Ester cyclase minibinder: mutant notes

Target: ester cyclase, from bacteria (the sequence may be a single domain of it).
Target sequence: MSRDNATIVRQFVDDVITQGNIEAAGKYIWEDVVEQVPLPGQGPGLEGLKDILRAMRTGFPDIVFSIQEQITEHDKVASRFEWTGTHNGEFLGIPATGRPVRVWGIVIDRLEEGRIKDTRIIMDTMSLMGQLGVLPPPPTP
Starting binder, 85 residues, the first template: QLEIDVDEFLREMSGFQLSDPADKAAFEAELGKVKARVRAADSVHFVYSDGDSFVFPPKRAIGFLGFLGYFKVPLPRSMRARLRR
Nothing here was tested at the bench: the structures and the effects on binding all came from a model.

1. The first mutant carried K35L, in the binder's helix 2, and R82K, in its strand 4. Introducing K35L and R82K into the binder was predicted to lower its affinity for the target by a wide margin, so the template stayed as it was. In the template, Lys35 hydrogen-bonded to the backbone of the target's Gly93. Arg82 lay against the target's Pro136 and Pro139 and hydrogen-bonded to the backbone of Pro137. The model could not settle on a reliable placement for the mutant, so its new contacts can't be read. Leu has no polar group with which to replace the Lys35 hydrogen bond, which probably hurt, but the two mutations were never separated.

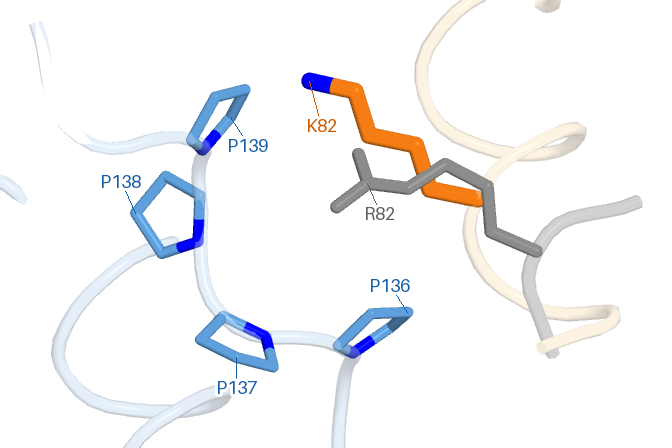
Close-up of R82K, with the old side chain in gray, the new one in orange and the target's Pro136, Pro137, Pro138 and Pro139 in blue. These views use one predicted model apiece and draw its polar contacts as dashes; the text goes by what most predictions agree on, which may be fewer bonds.

2. The next mutant combined E28K in helix 2 with F64I in helix 3. With E28K and F64I, the affinity of the binder for the target was predicted to fall, and the template was kept. Residue 28 had no lasting contact with the target either as Glu or as Lys. Position 64 did: Phe64 had packed against the target's Leu135, whereas Ile64 packed against Val134 instead. Ile is smaller than Phe and has no aromatic ring, so it probably covered less of this greasy patch. That makes F64I the likelier source of the loss, though E28K was not tested alone.

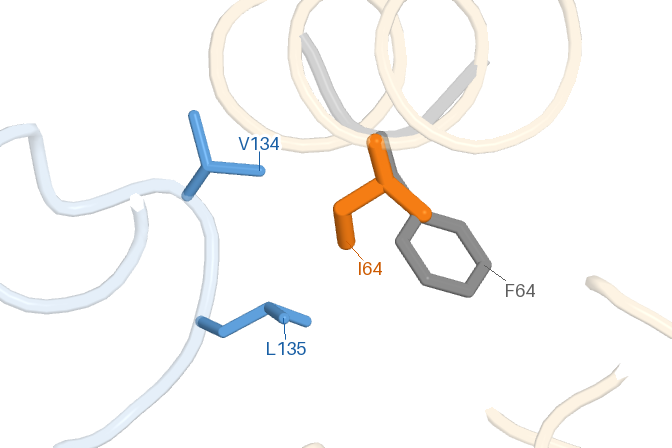
Close-up of F64I, with the target's Val134 and Leu135 drawn.

3. This mutant paired R39E in helix 2 with G66A in helix 3. The predicted effect of R39E and G66A on binding was positive, and the pair became part of the template. Position 39 made no steady contact with the target before or after. Gly66 had only grazed the target's Leu92 and Gly93, while Ala66 packed against Gly93 and Ile94. The added methyl group probably gave the helix a little more apolar surface to offer there. Elsewhere, Met79 gained Pro136, while Leu18 lost Gly41 and Tyr70 lost Gly93. The contacts point to G66A, but the share due to R39E is unknown.

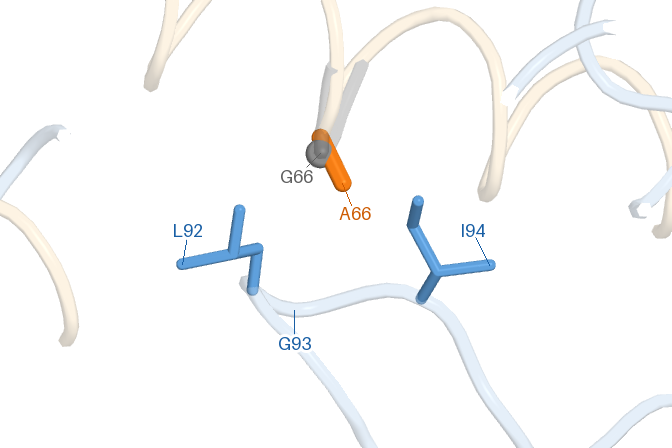
Close-up of G66A, with the target's Leu92, Gly93 and Ile94 drawn.

4. One mutation was made here, K24D, in helix 2. Once the K24D variant was adopted, the binder was expected to bind the target more loosely, so the template did not change. Lys24 had packed against the target's Gly41, and Asp24 only brushed it. That weakened contact probably contributed. The rest of the interface also rearranged: Phe54, Phe56 and Phe64 all picked up Pro136, while Phe64 and Leu75 let go of Leu135 and Met79 let go of Met126. The new proline contacts evidently did not make up for the change in the model's ranking.

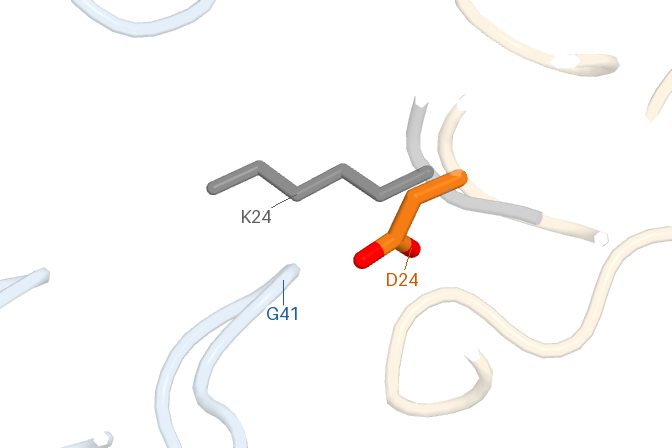
Close-up of K24D, with the target's Gly41 drawn.

5. The fifth mutant brought together A26K in helix 2 and G69A in helix 3. Here's the takeaway for A26K and G69A: binding was predicted to improve, and both mutations were carried forward. Neither position touched the target steadily before or after, so any benefit had to be indirect. Leu18 gained the target's Pro40, and Phe54 gained Pro136 and Pro137. In exchange, Phe64 lost Leu135, and Met79 lost both Met126 and Pro136. Ala usually suits a helix better than Gly, so G69A may have steadied helix 3, but the contacts can't confirm this or divide the credit.

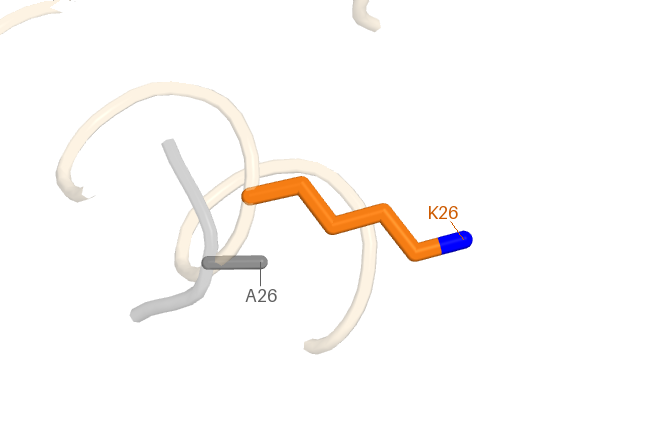
Close-up of A26K, where no target residue is close enough to be drawn.

6. A single mutation, F54L, was placed in strand 3. F54L was likely a setback for binding, according to the model, and the template was retained. Phe54 had packed against the target's Pro136 and Pro137, but Leu54 had no steady contact at all, and the whole binder shifted on the target. Phe67 gained Val134, and Met79 and Arg82 gained Pro136, while Leu18 lost Pro40 and Phe56 lost Leu135 and Pro136. Aromatic rings tend to pack well on prolines, and losing one here is a reasonable explanation for the drop.

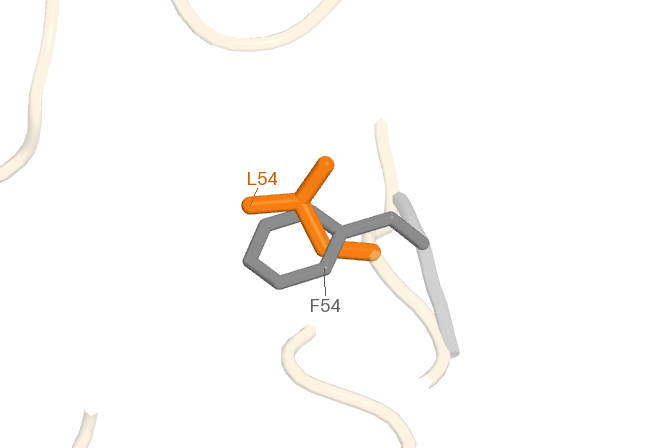
Close-up of F54L, with the old binder laid onto the new pose and no target residue close enough to be drawn.

7. Y48R, in strand 2, was tried alone. Introducing Y48R into the binder was predicted to lower its affinity for the target, so it was not kept. Neither Tyr48 nor Arg48 made a steady contact with the target. The losses were at other residues: Phe56 let go of the target's Leu135, Arg77 of Pro139 and Arg80 of Pro136. The mutation seems to have acted through its neighbors, but the contacts don't show how.

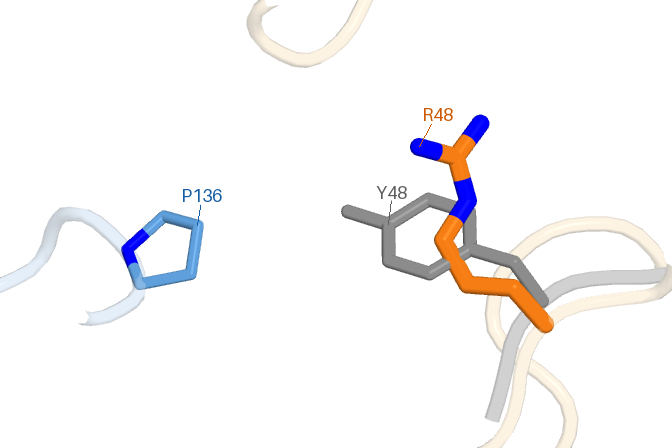
Close-up of Y48R, with the target's Pro136 drawn.

8. Here F64I in helix 3 was joined by L75F, in the loop before strand 4. With F64I and L75F, the affinity of the binder for the target was predicted to fall, and the template stood. In this template Phe64 packed against the target's Pro136; Ile64 moved to Val134, as it had in the second mutant. Leu75 had packed against Met126 and Pro136, and Phe75 packed against Leu135 instead. Lys35 gained a salt bridge with Glu90 and Arg82 gained Pro136, but Phe54 lost both its prolines and Phe56 lost Leu135. Replacing a Phe with the smaller Ile may again have cost apolar cover, although L75F could share the blame.

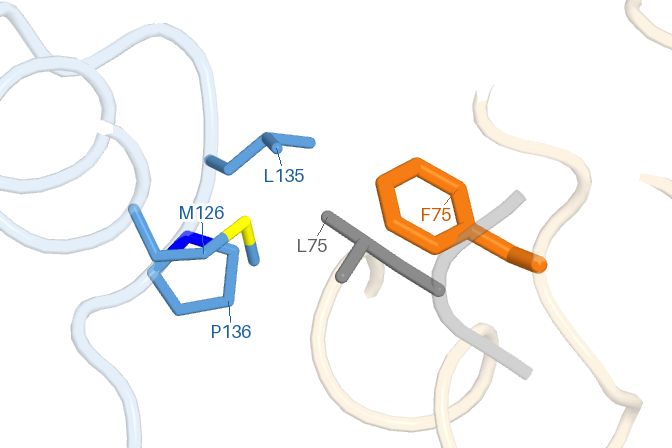
Close-up of L75F, with the target's Met126, Leu135 and Pro136 drawn.

9. The ninth mutant held L18K, in a loop, and K24R, in helix 2. The predicted effect of L18K and K24R on binding was negative, and neither was carried forward. Leu18 had packed against the target's Pro40 and Gly41, and Lys18 held on to neither. Lys24 had packed against Gly41, which Arg24 only skimmed. A charged Lys is a poor substitute for an apolar Leu beside Pro40, which probably mattered, but the effects of the two mutations can't be told apart.

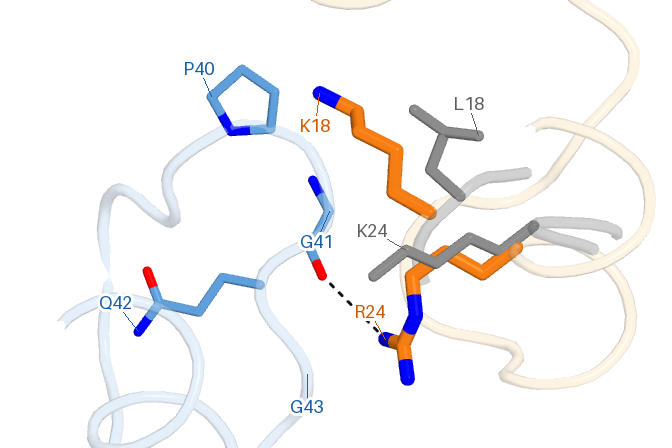
Close-up of L18K and K24R, with the target's Pro40, Gly41, Gln42 and Gly43 drawn.

10. R80A, in strand 4, was the only mutation in this mutant. Once the R80A variant was adopted, the binder was expected to bind the target about as before, and the template was left alone. Arg80 had packed against the target's Pro136 and Pro139 and hydrogen-bonded to the backbone of Pro137. Ala80 kept only Pro136. Meanwhile Arg77 formed hydrogen bonds to the backbones of Pro137 and Pro138, which probably offset the loss. Arg84 exchanged Pro138 for Leu135, and Phe56 lost Pro136.

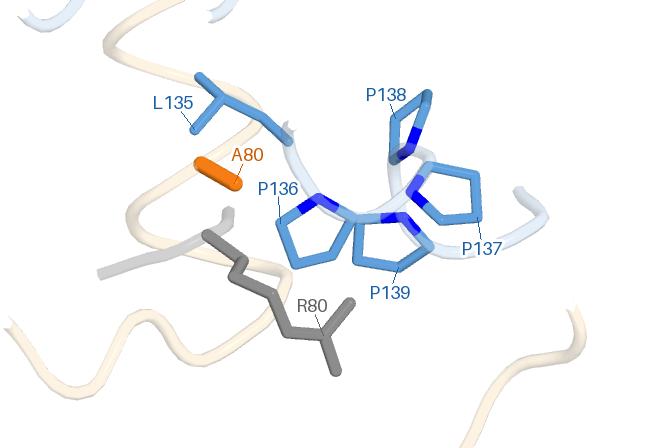
Close-up of R80A, with the target's Leu135, Pro136, Pro137, Pro138 and Pro139 drawn.

11. Two helix 3 positions changed together, F67M and Y70N. Here's the takeaway for F67M and Y70N: binding was predicted to hold roughly steady, so the template was not replaced. Phe67 had packed against the target's Met129 and Leu135; Met67 kept Met129 and took Val134 in place of Leu135. Tyr70 had packed against Pro40 and Leu92; Asn70 kept Pro40 and hydrogen-bonded to the backbone of Leu92. Arg80 lost its hydrogen bond to Pro137. Met is also apolar, and the new hydrogen bond may have paid for the lost ring of Tyr70, but a gain at one position could equally have hidden a loss at the other.

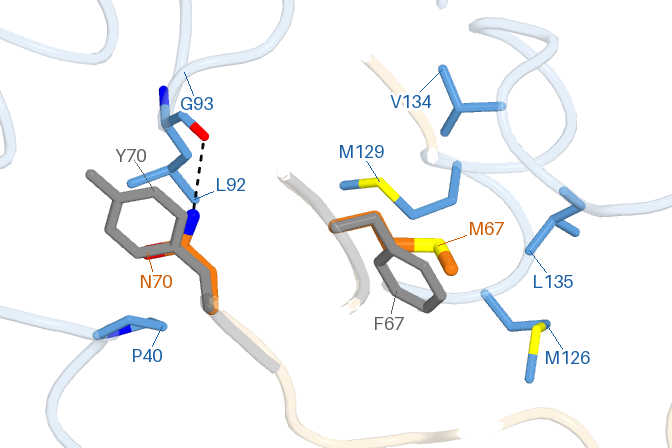
Close-up of F67M and Y70N, with the target's Pro40, Leu92, Gly93, Met126, Met129, Val134 and Leu135 drawn.

12. This mutant set L18N beside L75W, both in loops. L18N and L75W were together likely a setback for binding, by the model's estimate, and the template remained. Leu18 had packed against the target's Pro40 and Gly41, whereas Asn18 just grazed Gly41. Trp75 kept Leu75's contacts with Met126 and Pro136 and added Leu135. Because position 75 gained contact while position 18 lost it, the polar Asn is the more probable culprit, though this remains an inference from a pair.

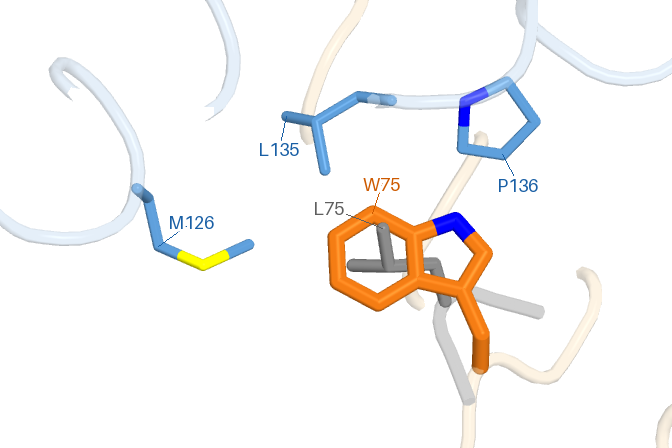
Close-up of L75W, with the target's Met126, Leu135 and Pro136 drawn.

13. Y70R returned to helix 3, this time alone. Introducing Y70R into the binder was predicted to lower its affinity for the target, and Tyr70 stayed in the template. On contacts alone this is surprising: Arg70 still packed against the target's Pro40 and Leu92 and even added a hydrogen bond to the backbone of Leu92. Lys59 also gained Pro95. Against that, Arg80 lost Pro139 and its hydrogen bond to Pro137. A likely reason is that a positive charge sits less comfortably than a Tyr ring among apolar neighbors.

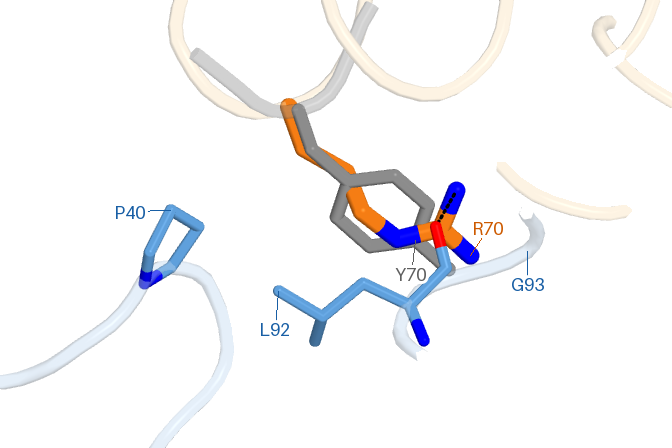
Close-up of Y70R, with the target's Pro40, Leu92 and Gly93 drawn.

14. L31F, in helix 2, was tested by itself. With L31F, the affinity of the binder for the target was predicted to rise, and the mutation joined the template. Leu31 had made no steady contact, and Phe31 only just reached the target's Gly93. The larger change was at Lys35, which gave up its hydrogen bond to the backbone of Gly93 and formed a salt bridge with Glu90. Asp52 gained Pro139 and Lys59 gained Pro95, while Phe56 lost Leu135 and Pro136. The attraction between Lys35 and Glu90 may have helped, but the same salt bridge had appeared in the weaker eighth mutant, so it can't be the whole story.

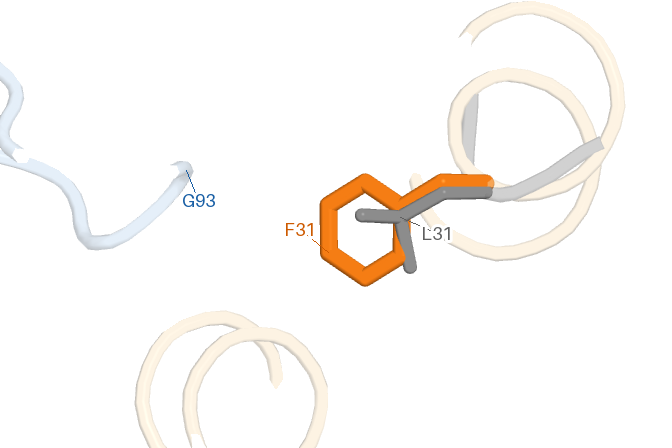
Close-up of L31F, with the target's Gly93 drawn.

15. Y48L in strand 2 was combined with R60F in helix 3. The predicted effect of Y48L and R60F on binding was strongly negative, and the template was kept. Tyr48 had lightly touched the target's Pro136, and Leu48 touched nothing steadily. Arg60 had hydrogen-bonded to the backbone of Gly133; Phe60 packed against Gly133 and Thr97 instead. Phe56 gained Leu135, but Asp52 and Arg77 lost Pro139 and Phe54 lost Pro137. The side chain of Phe can't form the hydrogen bond that Arg60 made, which probably counted, but how much each mutation cost is unknown.

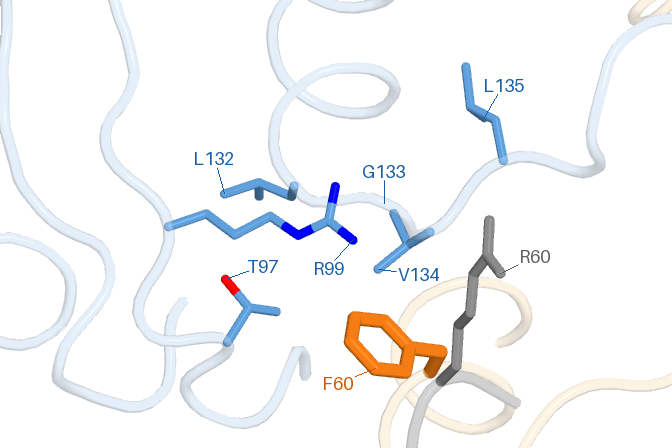
Close-up of R60F, with the target's Thr97, Arg99, Leu132, Gly133, Val134 and Leu135 drawn.

16. The last mutant had one mutation, A81L, in strand 4. Once the A81L variant was adopted, the binder was expected to bind the target more tightly, and it became the template. The contacts don't account for this. Ala81 had faintly touched the target's Pro138 and Pro139, and Leu81 had no steady contact. Asp52 and Arg77 both lost Pro139, and Leu75 lost Pro136. Any benefit may have come from within the binder, which the contacts don't describe.

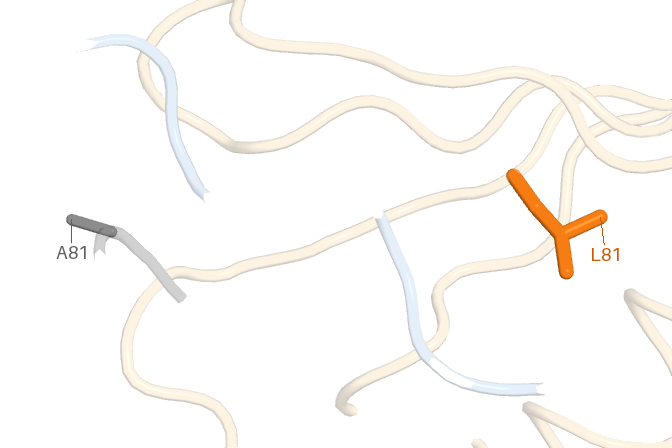
Close-up of A81L, with the old binder laid onto the new pose and no target residue close enough to be drawn.

The overall best was therefore the sixteenth mutant, carrying A26K, L31F, R39E, G66A, G69A and A81L. It was predicted to bind far better than the starting binder.
Final binder sequence: QLEIDVDEFLREMSGFQLSDPADKAKFEAEFGKVKARVEAADSVHFVYSDGDSFVFPPKRAIGFLAFLAYFKVPLPRSMRLRLRR

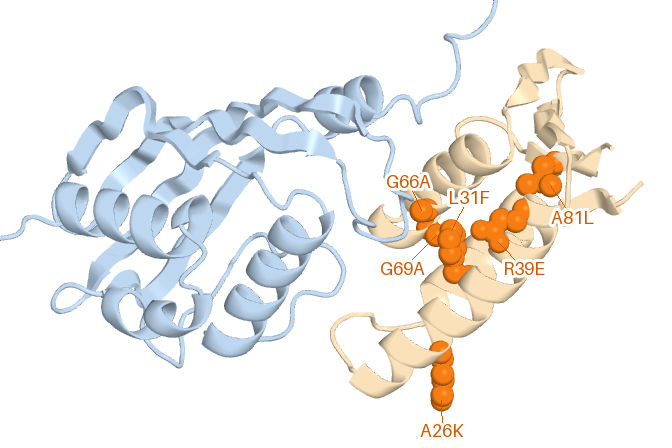
The whole final complex, with the target in pale blue, the binder in pale orange and the side chains that differ from the start as orange spheres.

What this target wants from a binder

The predictions favored an apolar, largely aromatic helix 3 on the binder. In the final model, Phe64, Phe67, Tyr70 and Phe71 covered a surface built from the target's Pro40, Leu92, Met126, Met129 and the Val134 to Pro136 stretch. Phe was favored over Ile at position 64, though both tests included a second mutation. Position 70 favored Tyr over Arg; Asn there, together with Met67, came out about even. A small Ala at position 66 fitted beside Gly93 and Ile94. Ile62 and Phe71 also made contacts, but were never varied.

Around the target's prolines, Phe54 was worth keeping, since Leu lost the contact and the predicted affinity. Arg80 was replaceable. Near Pro40 and Gly41, apolar Leu18 looked better than Lys or Asn, and Lys24 better than Asp or Arg, but of these only K24D was tested alone.

Polar side chains had specific places. Lys35 could reach Glu90 or the backbone of Gly93, and Arg60 the backbone of Gly133. Replacing either with an apolar residue accompanied a large predicted loss, each time alongside another mutation. It seemed best to avoid Arg at positions 48 and 70, and to avoid trimming the aromatic residue at position 54. Finally, contact counts were an incomplete guide: L31F and A81L were predicted to help with little or no direct contact of their own, so positions at the edge of the interface deserve testing too.